Designing a minibinder against a haloacid dehalogenase

The target was a haloacid dehalogenase from Bacillales.

Target sequence: MKPTIKAFVFDVYGTLFDVHSVKTACDEQFPGKGDQISQAWRTKQLDYFFTRHIMGRYEDFSVVTRDALRYALSAAEVTWTIETEDALIATYADLSPYEEVEDVLHQLHHKQTIVLSNGTDAMLAELIQNAGFTDLFDELVSIDGIKQAKPSPAAYMHWFKNSGLKRDEVLFMSSNGWDIAGAKNFGFHTAWINRDGKPVDMPDLAPDAVYEDLSGILEWVTDEAAWP

Starting binder sequence: GILNKNQMYVAFRLAYTAALNEAKKYGEISDEDDEFLFELHDIFEELFENSDEMTLDDVEDIEEKLEGLDEELTEVVVKAVKEYMEEN

Structure prediction before any mutation:
Amino acid sequence: MKPTIKAFVFDVYGTLFDVHSVKTACDEQFPGKGDQISQAWRTKQLDYFFTRHIMGRYEDFSVVTRDALRYALSAAEVTWTIETEDALIATYADLSPYEEVEDVLHQLHHKQTIVLSNGTDAMLAELIQNAGFTDLFDELVSIDGIKQAKPSPAAYMHWFKNSGLKRDEVLFMSSNGWDIAGAKNFGFHTAWINRDGKPVDMPDLAPDAVYEDLSGILEWVTDEAAWP
Amino acid sequence: GILNKNQMYVAFRLAYTAALNEAKKYGEISDEDDEFLFELHDIFEELFENSDEMTLDDVEDIEEKLEGLDEELTEVVVKAVKEYMEEN
């Protein structure tokens, strides 16, 4: 028997949007190196964000994203200009959403829908607006306001404290196993959007459900069509 | 000491973790424990917005605001922050 879910909380990068959609822009600037740069960029972005948080040298996700790009370009042994760097950074505001995302969000329009992300307020606002999703989310919440990265419990509390809900009334969605483990540890119900067919992270904090894309989360929607 | 902005974020993490671990000590977190954790979060959020440094006066203010909600959790929070300040 599924609990009654009142709020659907979404991760952004890798969950709603394909972070490797920047590959094409990287290939245009550096032919043949798009995959290499895109992969190193994402790997270092997360590595820097988590390690900076851990060692007490927090920097916001926009700074980390640029630092990670500079690393990825250096590691690819290319030369670049600030103009090219700025152009590649700008593609992060225009990432491609996954195919099913828009349709799923439309089917949730009478439920609370929230973004909870490591991205800055500016990054989230621009990305969601450029995708045309502004009206599909009730809140866009960044951890940057408290400088506590997911999967820290304080990151999930940042939204939850003002929600007026119980933890078991929340379904949290992410493609990232570490984020699912963090949300489960916090006490949310969790749906892991396992787009790449990876094994379960941290089996003692296993997700409540596993889906190949966001379409599966619709089974959590109760028939409350009389909502005003 | 005095904590700079980055050290304030670390102090919050230490305080929050200490309070959370103490609250979970006997099982599931109660509504009253959540009330404490909500207030702790709000206090630090306000500190981050209004100050570039944290002093022992700030710790005394934190203690005053929280002790009425839960004395044991407040002691754990204050201890964690003061120990970190002594290290820095």

All structures and binding outcomes described here were predicted by computer rather than measured.

The first candidate carried D31G, in the binder's second helix, where the aspartate formed a salt bridge with target K166. Predicted binding was reduced, and the starting design remained the baseline. Glycine made no lasting contact with the target, so the cost probably came from the lost charge pair, perhaps along with a less stable helix.

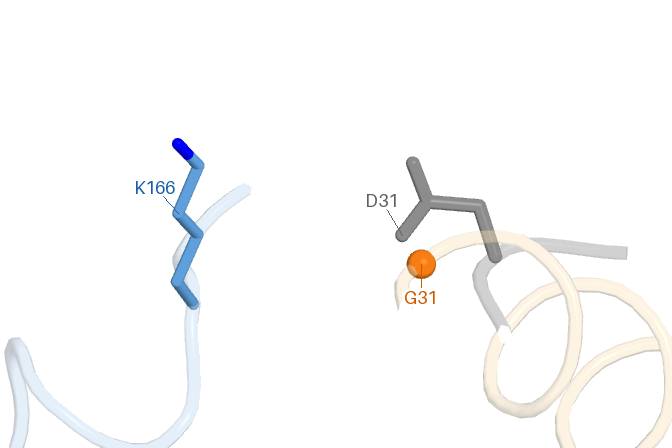
D31G beside target K166, with the old side chain in gray, the new one in orange and target residues in blue. Each close-up shows one of several predicted models, with close polar atoms joined by dashes; the text goes by what most predictions agree on, which may be fewer bonds.

R13N replaced an arginine in the first helix that lay against target H53 and hydrogen-bonded to the backbone of H53 and I54. This candidate was predicted to bind worse. The asparagine bonded to target S152 instead, and was apparently too short to reach the arginine's partners.

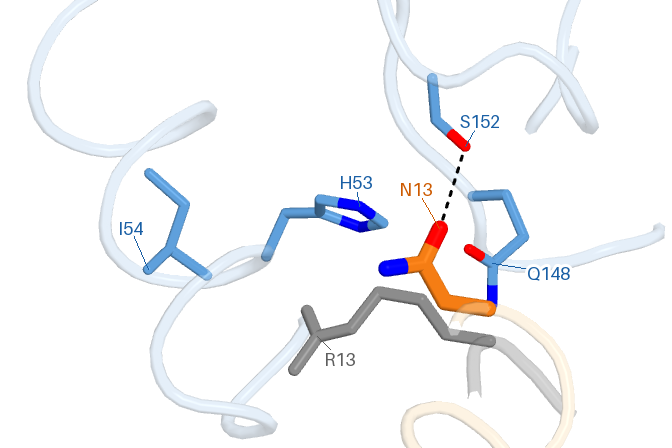
R13N with target H53, I54, Q148 and S152.

Further along the first helix, L20F changed a leucine that rested on target P153. Predicted binding was greatly improved, and this became the baseline. The phenylalanine kept P153 and also reached target N185 and F186, although binder L37 eased away from target M157. The larger ring likely covered surface that leucine had left exposed, gaining an aromatic neighbor in F186.

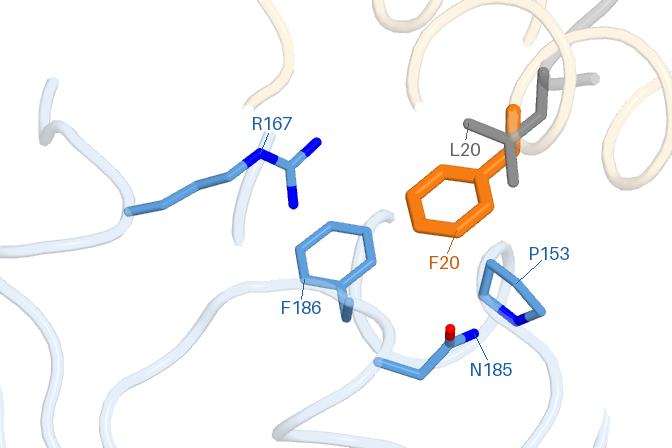
L20F with target P153, R167, N185 and F186.

Y16F removed the hydroxyl from a first-helix tyrosine lying across target P153, A154 and M157. Predicted binding was essentially unchanged, and the tyrosine was kept. Phenylalanine touched the same residues, and binder L37 settled back against M157. The hydroxyl seemed to add little on this nonpolar patch.

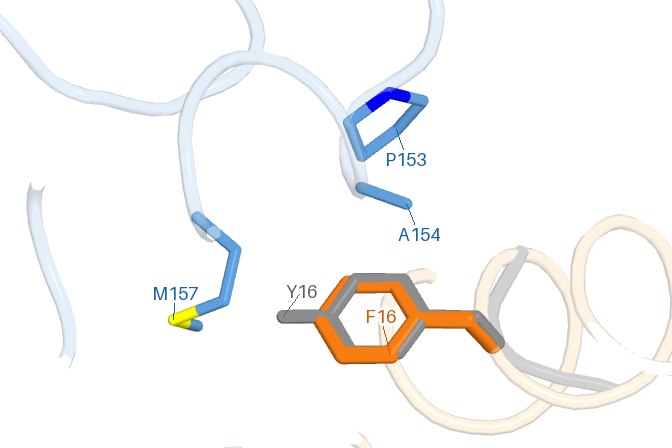
Y16F with target P153, A154 and M157.

E86A altered a glutamate in the fourth helix that had no stable contact with the target. The candidate was predicted to bind about as well as the baseline and was not adopted. Alanine made no contact either, as expected away from the interface.

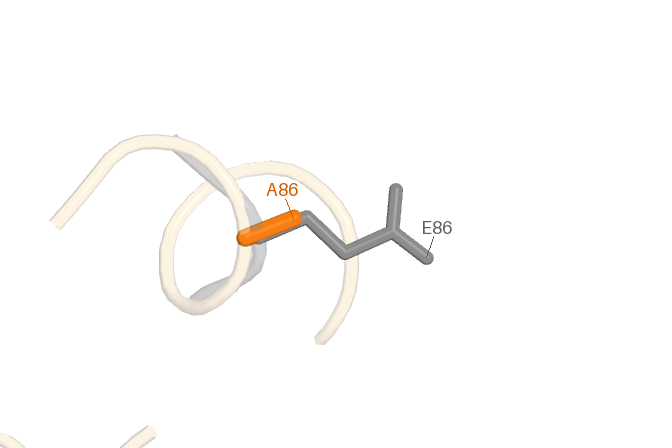
E86A, with no target residue near enough to draw.

In the second helix, F38L replaced a ring that sat against target M157, F160 and K161. Predicted binding was weaker. Leucine retained M157 and K161 but lost F160, suggesting that a smaller hydrophobic side chain could not span the whole patch.

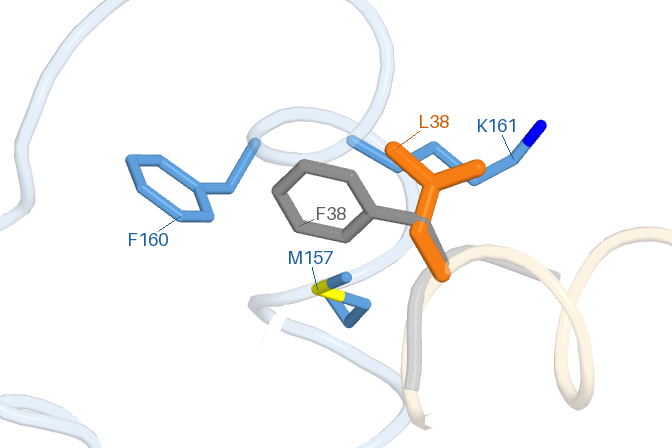
F38L with target M157, F160 and K161.

I29D put a negative charge in a binder loop, where isoleucine only grazed target R167. The mutation reduced predicted binding. Aspartate formed no steady contact, despite the arginine nearby, and the salt bridge from binder D31 to target K166 disappeared. Binder F12 and F48 gained contact with target I146, and binder L37 with target M157, but this did not compensate. The substitution may have disturbed the loop and the adjoining helix.

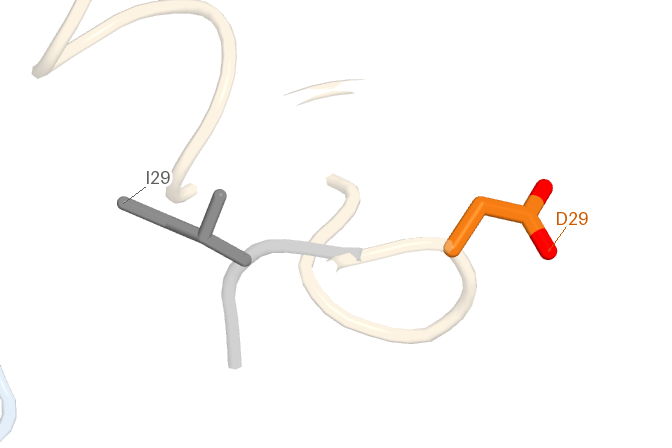
I29D, with the old binder overlaid on the new pose and no target residue near enough to draw.

F12T exchanged a first-helix ring touching target Q148 and A154 for a small polar side chain. Predicted binding stayed about level, so the baseline was retained. Threonine only brushed Q148, and the surrounding contacts shifted. Among other changes, binder Y9 lost its hydrogen bond to Q148 and binder Y16 left target P153, while binder R13 gained contact with Q148 and binder F48 with target I146. The gains and losses may have canceled.

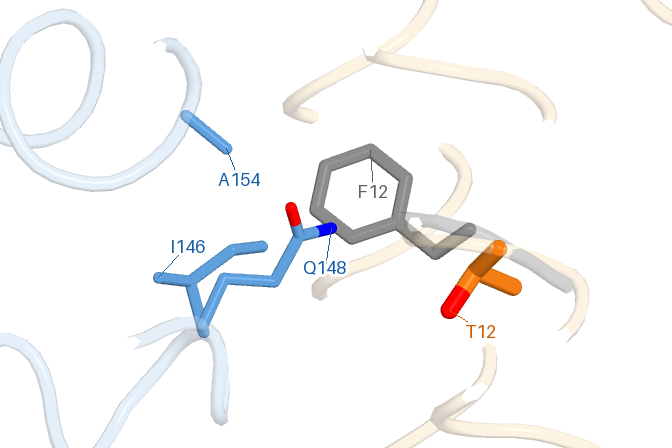
F12T with target I146, Q148 and A154.

F48I changed a second-helix phenylalanine that, in the baseline, made only glancing contact with target I146. This candidate was predicted to bind better and became the baseline, now L20F/F48I. Isoleucine touched I146 just as lightly, so its own contacts did not explain the gain. New hydrogen bonds from binder R13 to target Q148 and from binder H41 to target K161 suggested a small adjustment in how the helices sat.

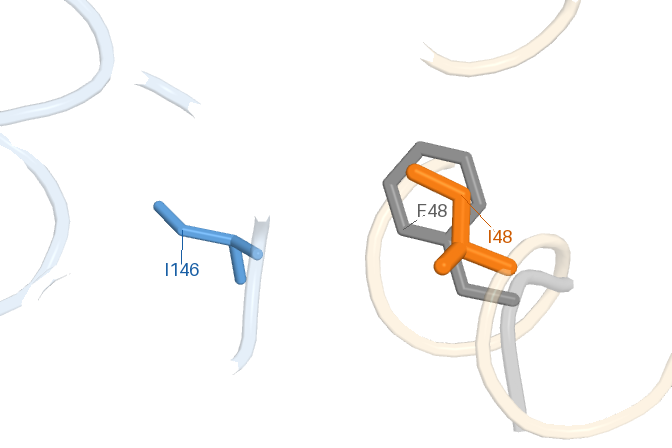
F48I with target I146.

K82R swapped one positive residue for another in the fourth helix, where the lysine had no regular target partner. There was no appreciable change in predicted binding, and the mutation was left behind. The arginine likewise stayed clear of the target.

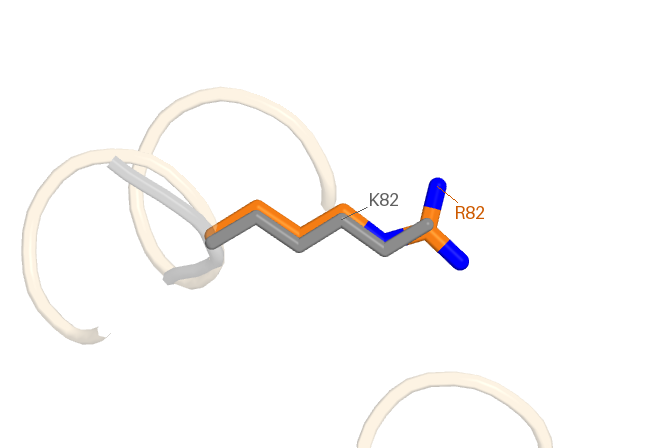
K82R, with no target residue close enough to show.

L37I replaced a second-helix leucine that lightly touched target M157 with its isomer. Predicted binding was much weaker. Isoleucine made fuller contact with M157, but binder F12 lost target A154, and binder R13 lost backbone hydrogen bonds with target H53 and Q148. Branching closer to the backbone may have shifted the helices, so that a local gain came at the expense of the wider fit.

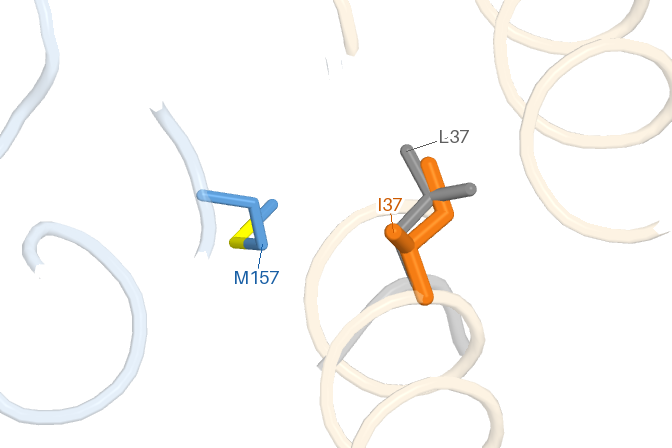
L37I with target M157.

F20Y added a hydroxyl to the binder ring nestled against target P153, N185 and F186. The result was predicted to bind worse. Tyrosine kept P153 and F186 and hydrogen-bonded to target R167 and the F186 backbone, but lost N185, while binder R13 lost its bond to the target H53 backbone. The new bonds probably did not repay the cost of taking the hydroxyl out of water and making room for it.

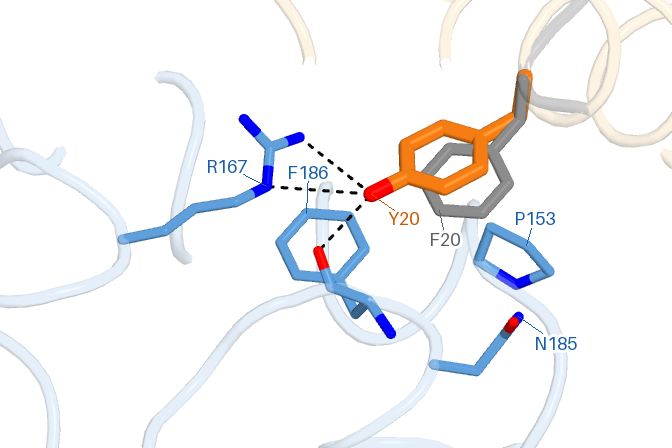
F20Y with target P153, R167, N185 and F186.

K24L removed a first-helix lysine that hydrogen-bonded to the side chain and backbone of target N185. Predicted binding was about the same, and the lysine stayed. Leucine merely skimmed N185, while binder I29 made closer contact with target R167. Either that contact offset the loss or the lysine's bonds were worth little in competition with water.

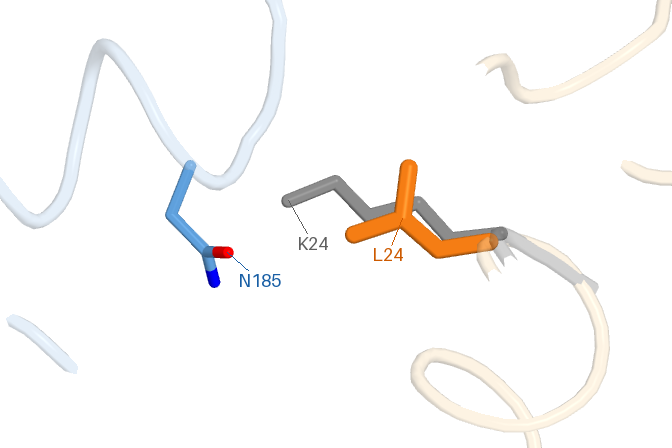
K24L with target N185.

F12P placed proline in the first helix, where the baseline's phenylalanine now touched target I146, Q148 and A154. Predicted binding was reduced. Proline scarcely reached Q148, though binder Y9, R13 and I48 picked up contacts elsewhere. Since threonine had been tolerated here on an earlier baseline, proline's tendency to distort helices was a likelier cause than loss of the ring alone.

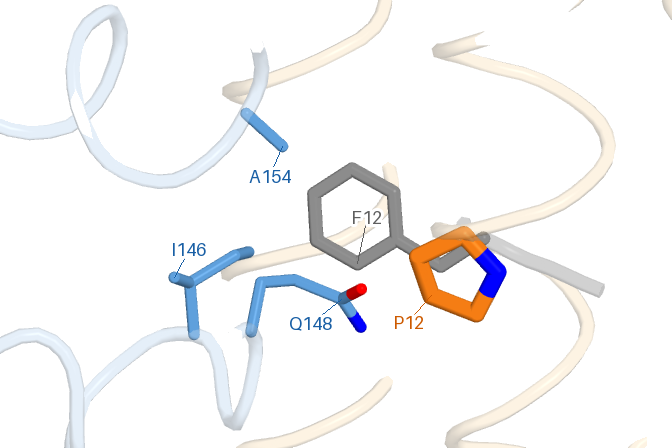
F12P with target I146, Q148 and A154.

I29Q put a neutral polar residue in place of the loop isoleucine at the edge of target R167. This candidate was predicted to bind less well. Glutamine kept a similarly faint contact, and binder R13 lost its bond to the target H53 backbone. With both aspartate and glutamine disfavored, the hydrophobic isoleucine may have been supporting the binder's own structure.

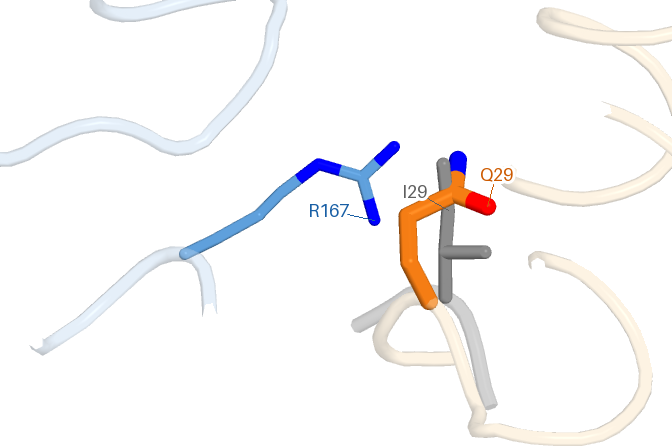
I29Q with target R167.

H41N changed a second-helix histidine surrounded by target I146, A154, M157, H158 and K161, with hydrogen bonds to K161 and the A154 backbone. Predicted binding was sharply reduced. Asparagine held on to K161 alone, and binder F12 and R13 also lost contacts. The histidine ring appeared to fill this site while positioning its polar atoms, a combination the smaller amide could not reproduce.

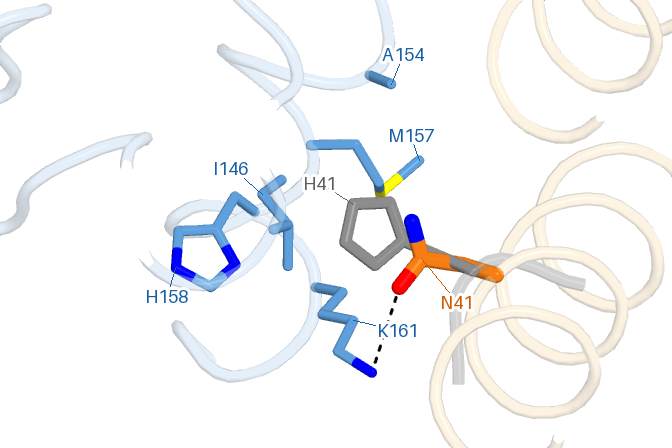
H41N with target I146, A154, M157, H158 and K161.

Y16K substituted a flexible, charged chain for the binder ring covering target P153, A154 and M157. The candidate was predicted to bind far worse. Lysine kept A154 and M157 but lost P153, and contacts made by binder F12, R13 and H41 were disturbed. Read alongside Y16F, this suggested that the ring mattered and that a charge was poorly suited to this nonpolar surface.

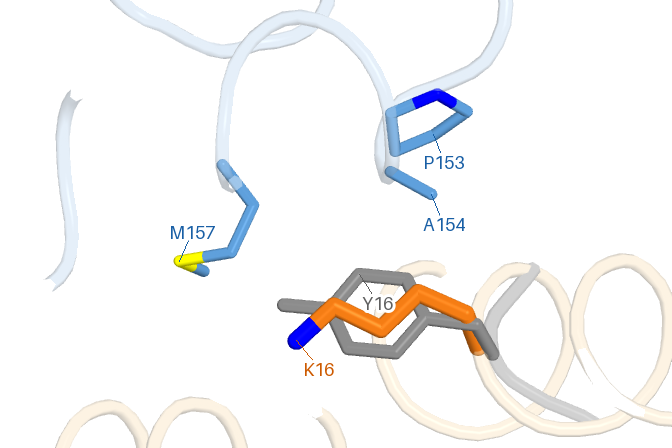
Y16K with target P153, A154 and M157.

E45F replaced a second-helix glutamate that leaned on target I146 and formed a salt bridge with target K161. Predicted binding was weaker. Phenylalanine preserved only the I146 contact, and the hydrogen bonds from binder H41 to K161 and from binder R13 to target Q148 were lost. Extra hydrophobic bulk seemed a poor trade for a charge that complemented the lysine.

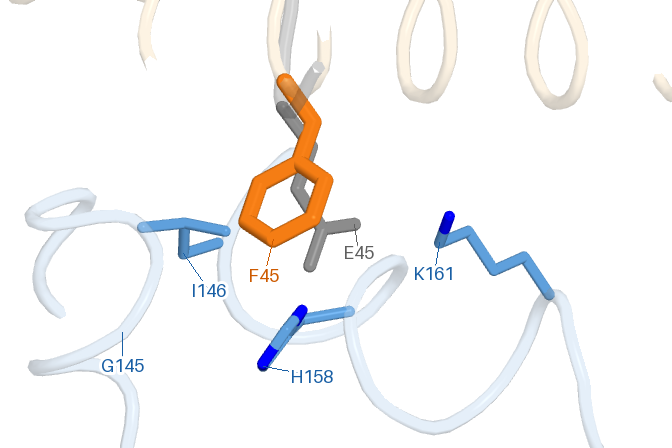
E45F with target G145, I146, H158 and K161.

The best design overall was L20F/F48I, which was predicted to bind far better than the starting design and had a confidently modeled interface.

Final binder sequence: GILNKNQMYVAFRLAYTAAFNEAKKYGEISDEDDEFLFELHDIFEELIENSDEMTLDDVEDIEEKLEGLDEELTEVVVKAVKEYMEEN

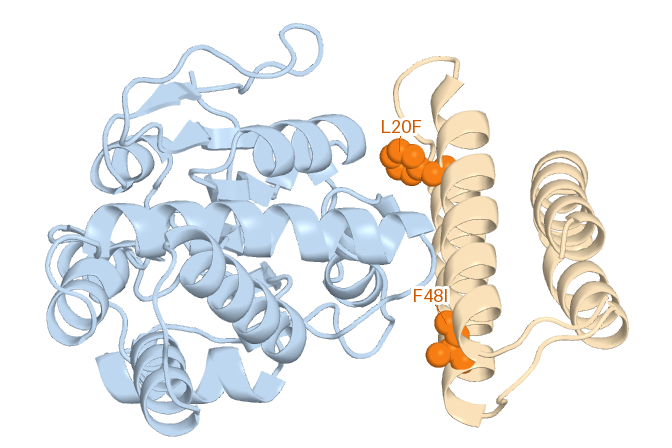
The final complex, with the target in pale blue, the binder in pale orange and the side chains that differ from the start as orange spheres.

Against this target, the predictions favored a pair of binder helices presenting rings to the surface around target P153, A154 and M157. Binder position 16 did well with tyrosine or phenylalanine, position 20 with a phenylalanine reaching target F186, position 38 with a phenylalanine reaching target F160, and position 41 with histidine. Around that core, they favored a long arginine at binder position 13 to reach the target backbone, and acidic residues at 31 and 45 to pair with target K166 and K161. Lightly contacting binder positions mattered too, with isoleucine preferred at 29 and 48 and leucine at 37.

The predictions were largely indifferent to threonine at binder position 12 and to the mutations tried at 24, 82 and 86. They weighed most heavily against lysine at 16, isoleucine at 37 and asparagine at 41, and also disfavored proline at 12, a hydroxyl on the ring at 20, polar residues at 29, smaller side chains at 13 and 38, and loss of the charge at 31 or 45.